# Designing a minibinder for a winged helix-turn-helix regulator

The target was a winged helix-turn-helix transcriptional regulator from Comamonadaceae.

Target sequence: MDSAPRASRPPAHGKARAASIGAPAPAAPSDAAPPGTPPRVLRRFRQVFTAVRAHFQQVEKQVGIGGAQVWALGVIAEHPGIGVGSLARAMHIHQSTASNLVRGLVERGLVRTERGQADRRTVYLQLQPEGAALLARAPGPHAGVLLQALRDLDPATLARLDADLARLLRQMNVPDDAPASPIG

Starting binder: MRKMTADELFDRAERLMDELEATGSPGKDDAEFYLYAVLTAAYIDMGDNEGAQEALEKAEAIYRRRR

Co-folded model of the target and the binder:
Amino acid sequence: MDSAPRASRPPAHGKARAASIGAPAPAAPSDAAPPGTPPRVLRRFRQVFTAVRAHFQQVEKQVGIGGAQVWALGVIAEHPGIGVGSLARAMHIHQSTASNLVRGLVERGLVRTERGQADRRTVYLQLQPEGAALLARAPGPHAGVLLQALRDLDPATLARLDADLARLLRQMNVPDDAPASPIG
Amino acid sequence: MRKMTADELFDRAERLMDELEATGSPGKDDAEFYLYAVLTAAYIDMGDNEGAQEALEKAEAIYRRRR
């Protein structure tokens, strides 16, 4: 019994790719790497980054403020009279970050502040007419494009994504309880 | 290090990704770099530019260790 014939010679090396030309940016093809390979997965991470940047730039171009400020406006519109602490909790951000967002909104005349009757240190937030007009023309989603996209996934898909990221973190020796507080 | 704007953070993270990809195929250590780059964008998406800058600094440290 003889060996199977050589129907095709395997290449000696897979080094036929163009010699290490330092191209400024590789073409961004739609999923050029084979599915299920590490380069394809890493390209997905980069695609997430690019999508967030594109949305940030679109919002700034259309309304002149950042996406997080638009998100804060949306929360204030849904909860008139919300305090800065409650705004921070609703957005899952530090109170100092929320205060900085609010300061920018007040400086632009989009939001106004009122002092609390029971506690004069408490600041309550009201949407100004200009803030409502800006929010109406801001491109969606207002709640941050990445977080909103995660919310829009069906629960089974989100659960699988969570499980697969946990598996990846274990391969990287990151414990499940590692700090990740701002993204909640 | 001085505070960076969101545009500066996006620009620097994107340049690091471009430089990494220009040198060839990603390896397992590149996964951590890309995750911190994505985390940088996620913090900006939430309006937390300080968290974004910390994530970017980690991404940059990983990148420099490989270069």

All structures and binding outcomes here were predicted by computer, not measured.

## Helix 2 and the target's backbone

The first mutant changed binder Asp45 to Glu and was predicted to bind more tightly. Aspartate had rested against target Val52 and Gly144 and hydrogen-bonded to the backbone of Val145 and Leu146. Glutamate kept these interactions, added packing against Leu146 and bonded to the backbone of Leu147. Its extra methylene probably helped the carboxylate settle against the backbone amides. Although some contacts elsewhere were lost, this became the working design.

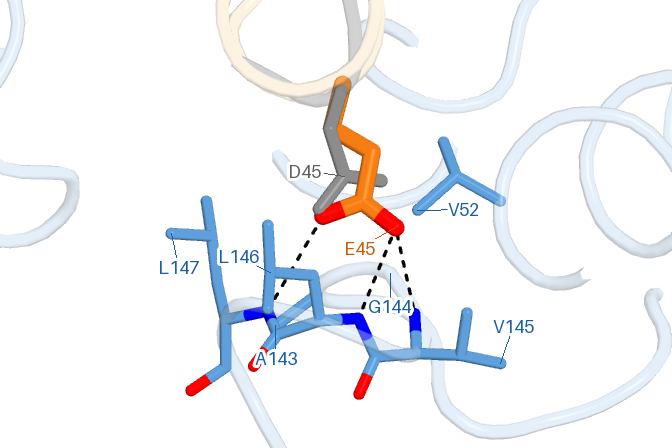
Binder Asp45 (gray) to Glu (orange), with target Val52 and Ala143 through Leu147 in blue. The close-ups each come from a single predicted structure, whose polar contacts are dashed; only those that persist from model to model count as bonds in the text.

Changing binder Leu39 to Met and Glu45 to Val had a negative predicted effect. Neither residue at position 39 touched the target consistently. Valine, whose side chain cannot hydrogen-bond, gave up the bonds to the target backbone and only grazed its surroundings, making it the likelier cause. Both changes were discarded.

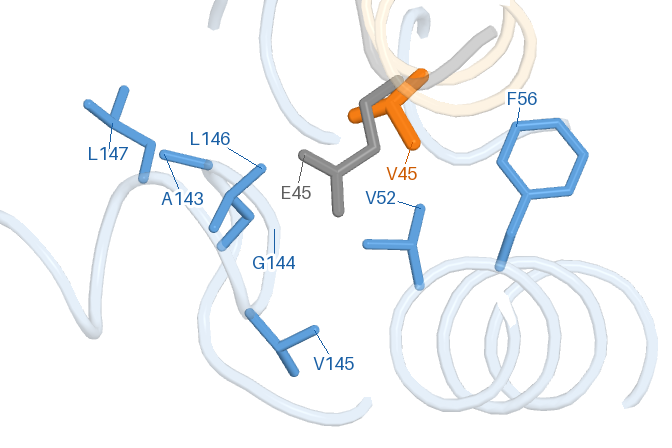
Binder Glu45 to Val, beside target Val52, Phe56 and Ala143 through Leu147.

## The target's arginines and phenylalanines

Binder Asp18 to Ser, in helix 1, was predicted to be tolerated, with no gain. The salt bridge to target Arg46 disappeared, but binder Glu14 and Glu21 still paired with that arginine and may have made it redundant. The working design kept Asp18.

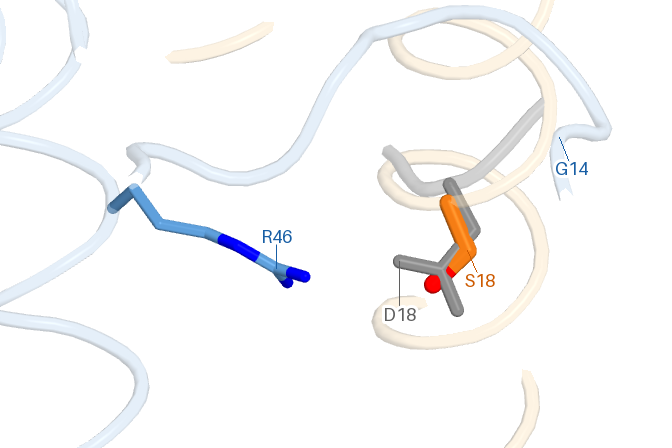
Binder Asp18 to Ser, near target Arg46.

The predicted effect of binder Glu14 to Val was neutral. Salt bridges to target Arg46 and Arg53 gave way to packing against Phe49 and Arg53. Arginine has a hydrocarbon stem as well as a charged tip, so nonpolar contact plausibly made up for the lost charge pairing. Glu14 stayed.

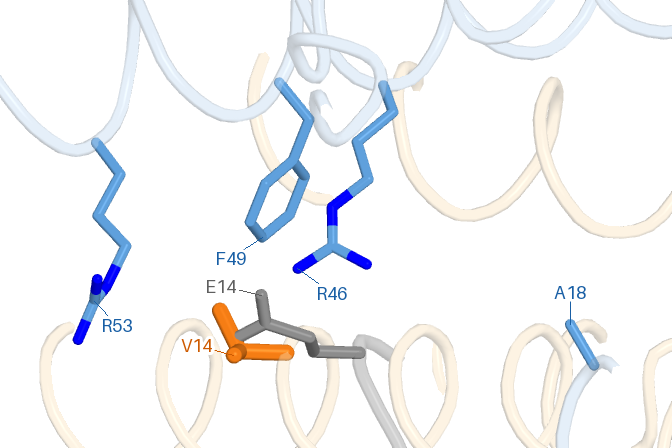
Binder Glu14 to Val, with target Arg46, Phe49 and Arg53.

Binder Tyr34 to Phe, in helix 2, left predicted binding about the same. Without its hydroxyl, the ring lost touch with target Arg46 but still lay against Leu42 and Phe45, suggesting that the hydroxyl contributed little. The change was not kept.

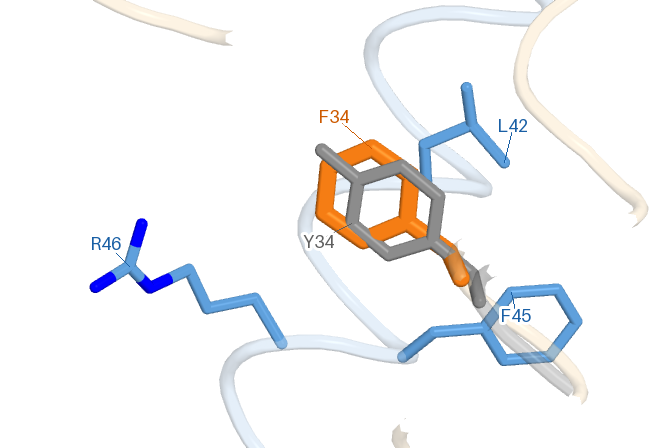
Binder Tyr34 to Phe, with target Leu42, Phe45 and Arg46.

Changing binder Ile44 to Leu was predicted to make little difference. Isoleucine had leaned on target Phe56, which the differently branched leucine only brushed, while binder Glu14 regained contact with target Phe49. Either the loss was minor or it was offset. Ile44 remained.

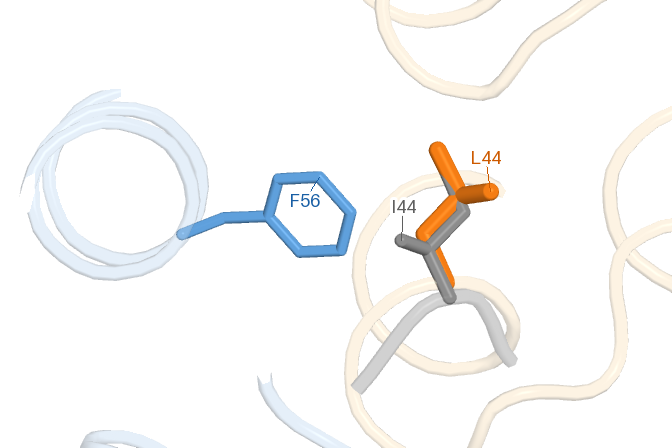
Binder Ile44 to Leu, next to target Phe56.

A mutant combining binder Asp7 to Ala and Phe10 to Ala was predicted to bind much more weakly. Removing Asp7 took a negative charge away from target Glu60, which would ordinarily help. Binder Phe10, however, had spanned target Phe49, Val52, Arg53 and Phe56, whereas alanine reached only Arg53 and Phe56. Uncovering this hydrophobic patch probably dominated, although neither change was tested alone. The pair was dropped.

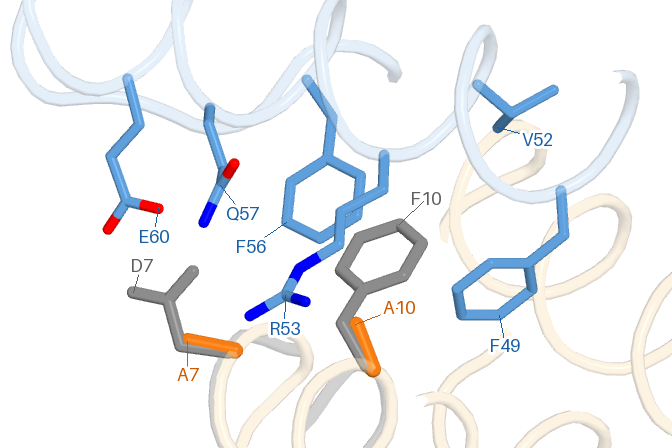
Binder Asp7 to Ala and Phe10 to Ala, with target Phe49, Val52, Arg53, Phe56 and Glu60.

Binder Phe10 to Tyr with Glu32 to Arg was predicted to be tolerated, without improvement. Tyrosine lost target Val52 but still covered Phe49, Arg53 and Phe56, so either aromatic ring seemed to serve. Position 32 met target Met172 whichever charge it carried, probably through its hydrocarbon stem. The working design was unchanged.

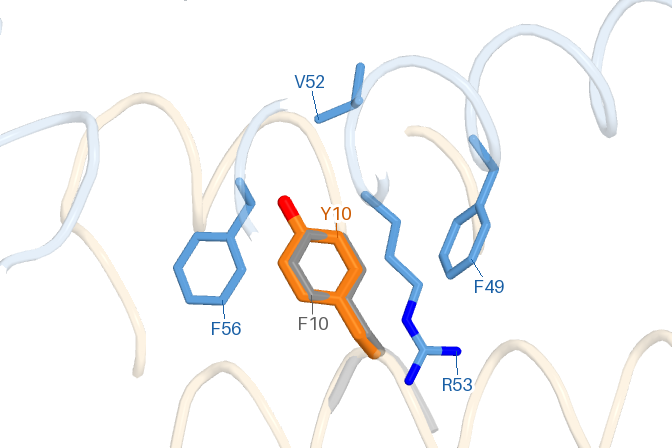
Binder Phe10 to Tyr, with target Phe49, Val52, Arg53 and Phe56.

## The binder's loop and flanking helices

Together, binder Pro26 to Leu and Leu39 to His were predicted to boost binding. The loop proline had only skimmed target Pro39 and Leu42, whereas leucine settled against the nonpolar ring of Pro39. Binder position 39 had no consistent target partner before or after. The contacts therefore pointed to the loop, though a contribution from histidine could not be excluded. Both changes joined Glu45 in the working design.

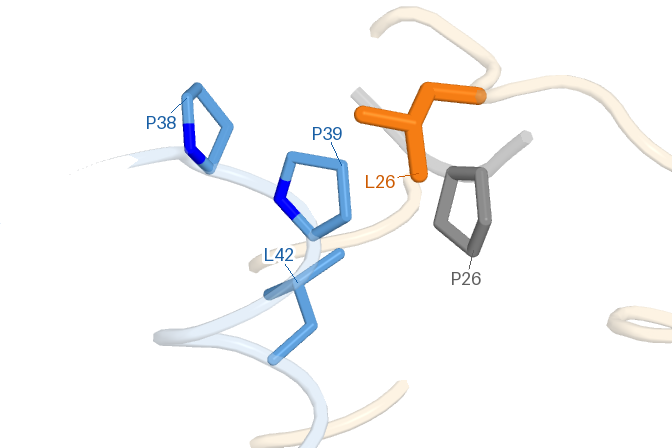
Binder Pro26 to Leu, near target Pro38, Pro39 and Leu42.

For binder Glu14 to Leu with Glu45 to Asp, the predicted effect was strongly negative. Leucine traded the salt bridges to target Arg46 and Arg53 for packing against Phe49 and Arg53, as valine had done harmlessly. Aspartate kept the bonds to the backbone of target Val145 and Leu146 but lost the packing against Leu146, and the binder shifted on the target.

The bond to target Leu147 was already absent from the working design, so glutamate's advantage may have lain in its fit against Leu146. Binder Leu14 could also have contributed to the loss, and neither change was kept.

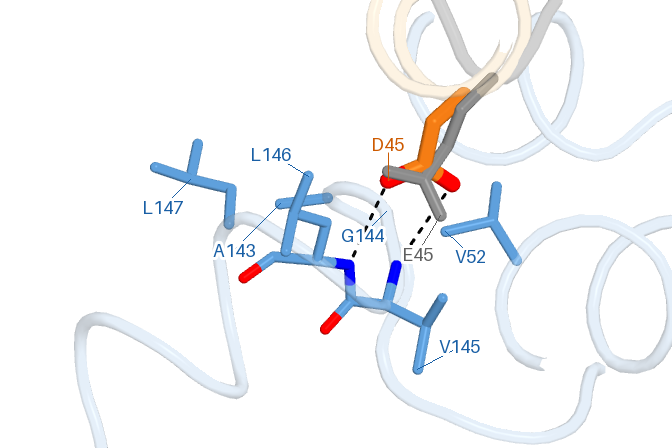
Binder Glu45 to Asp, beside target Val52 and Ala143 through Leu147.

## The hydrophobic center and its rim

Binder Met17 to Thr was predicted to be severely damaging. Methionine had stretched across target Arg46 and Phe49, and with threonine the binder could no longer be placed reliably. No new contacts could be read, but a short, polar, beta-branched residue would be expected to cover that surface poorly and to favor a helix less. Met17 was retained.

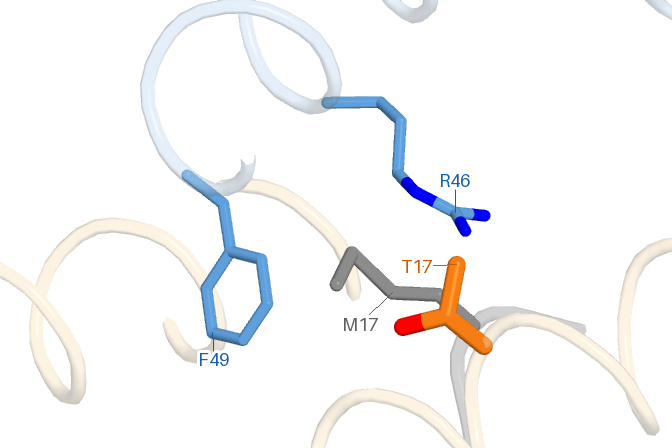
Binder Met17 to Thr, with target Arg46 and Phe49.

Changing binder Tyr34 to Ala was predicted to diminish binding sharply. Alanine still touched target Phe45 but fell short of Leu42 and Arg46. Since phenylalanine had also lost Arg46 without penalty, the ring's bulk against Leu42 and Phe45 appeared to be what mattered. Tyr34 stayed.

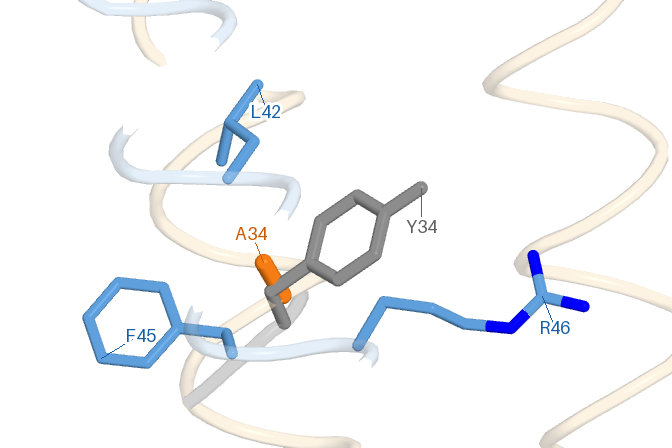
Binder Tyr34 to Ala, with target Leu42, Phe45 and Arg46.

The mutant carrying binder Ala13 to Arg and Tyr43 to Phe was predicted to bind far more weakly, and it gave no dependable structure of the complex. Ala13 had sat directly against target Phe49, while Tyr43 had only grazed target Ser181. Forcing a long, charged residue into the space of a methyl group seemed the likelier problem. Both changes were set aside.

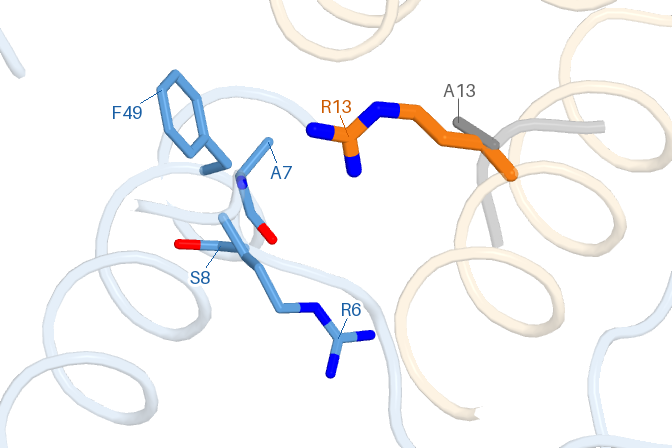
Binder Ala13 to Arg, with target Phe49 and Arg6 through Ser8.

Binder Phe10 to Val with Leu26 to Val had a large negative predicted effect. Val10 touched only target Arg53, abandoning Phe49, Val52 and Phe56, and the loop contact moved from target Pro39 to Leu42. The effects could not be separated, but the result echoed the Ala10 mutant in suggesting that hydrophobicity without size was insufficient at position 10. The working design stood.

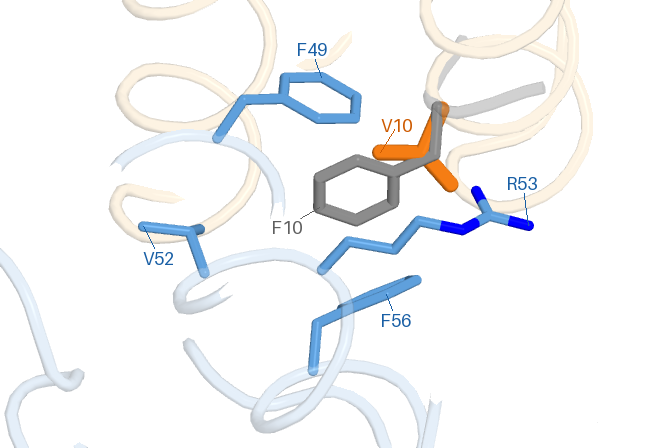
Binder Phe10 to Val, with target Phe49, Val52, Arg53 and Phe56.

Changing binder Phe10 to Leu and Ala41 to Glu was predicted to be highly damaging. The binder's placement became too uncertain to assign new contacts. Ala41 had nestled against target Phe49 and Val52, so glutamate may have pushed a charge into a tight nonpolar site, just as leucine removed the aromatic ring covering the same residues. Neither change was carried forward.

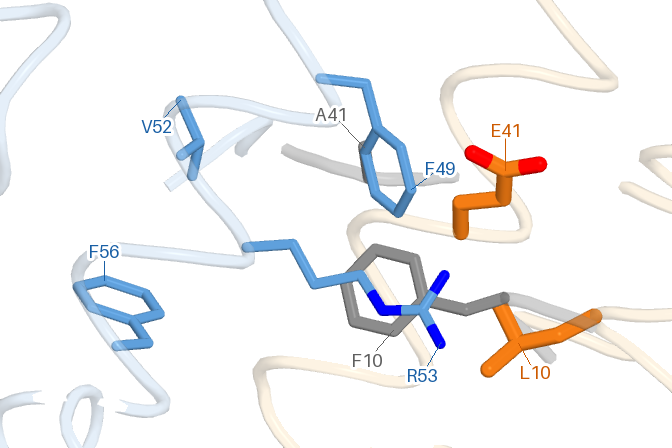
Binder Phe10 to Leu and Ala41 to Glu, with target Phe49, Val52, Arg53 and Phe56.

Binder Glu32 to Ala with Tyr43 to Arg was predicted to diminish binding greatly. Alanine no longer reached target Met172, and position 43 exchanged a glancing contact with target Ser181 for equally light ones with Pro182 and Ile183. Binder Glu45 also lost its packing against target Leu146. These modest differences did not fully explain so large a drop. The mutant was discarded.

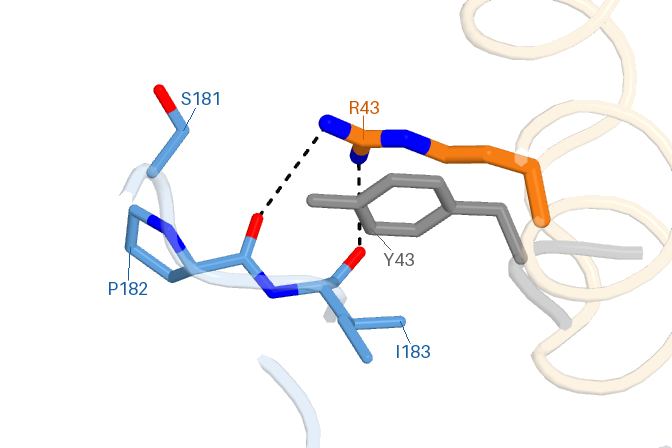
Binder Tyr43 to Arg, near target Ser181, Pro182 and Ile183.

## The interface as a whole

The best design carried Pro26 to Leu, Leu39 to His and Asp45 to Glu, and was predicted to bind more tightly than the starting binder.

Final binder: MRKMTADELFDRAERLMDELEATGSLGKDDAEFYLYAVHTAAYIEMGDNEGAQEALEKAEAIYRRRR

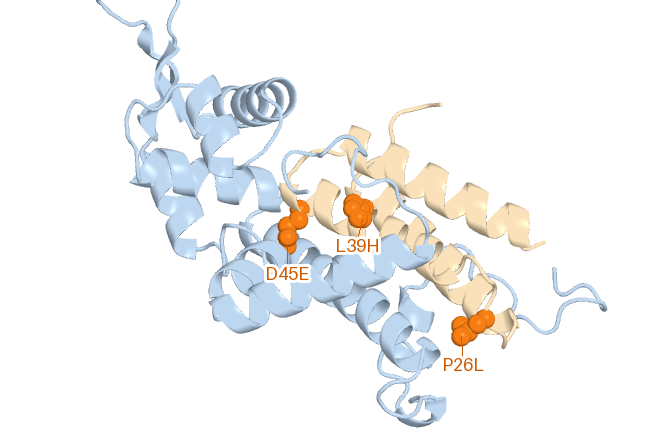
The final complex, with the target in pale blue, the binder in pale orange and the changed side chains as orange spheres.

The predictions favored a binder that covered the target's hydrophobic stripe from Leu42 to Phe56. On the binder, this meant an aromatic ring at positions 10 and 34, a long nonpolar methionine at 17 and, judging from paired changes, small residues at 13 and 41. At position 45 they favored a carboxylate bonded to the backbone of target Val145 and Leu146, with glutamate preferred over aspartate. Binder Leu26, which reached target Pro39, was favored in combination with binder His39, and a long side chain at 32 may have helped by reaching target Met172.

Individual salt bridges from binder positions 14 and 18 appeared replaceable, and position 44 accepted leucine. The predictions argued against shrinking the aromatic or methionine anchors, removing the carboxylate at 45, or putting large charged residues in place of the alanines facing target Phe49.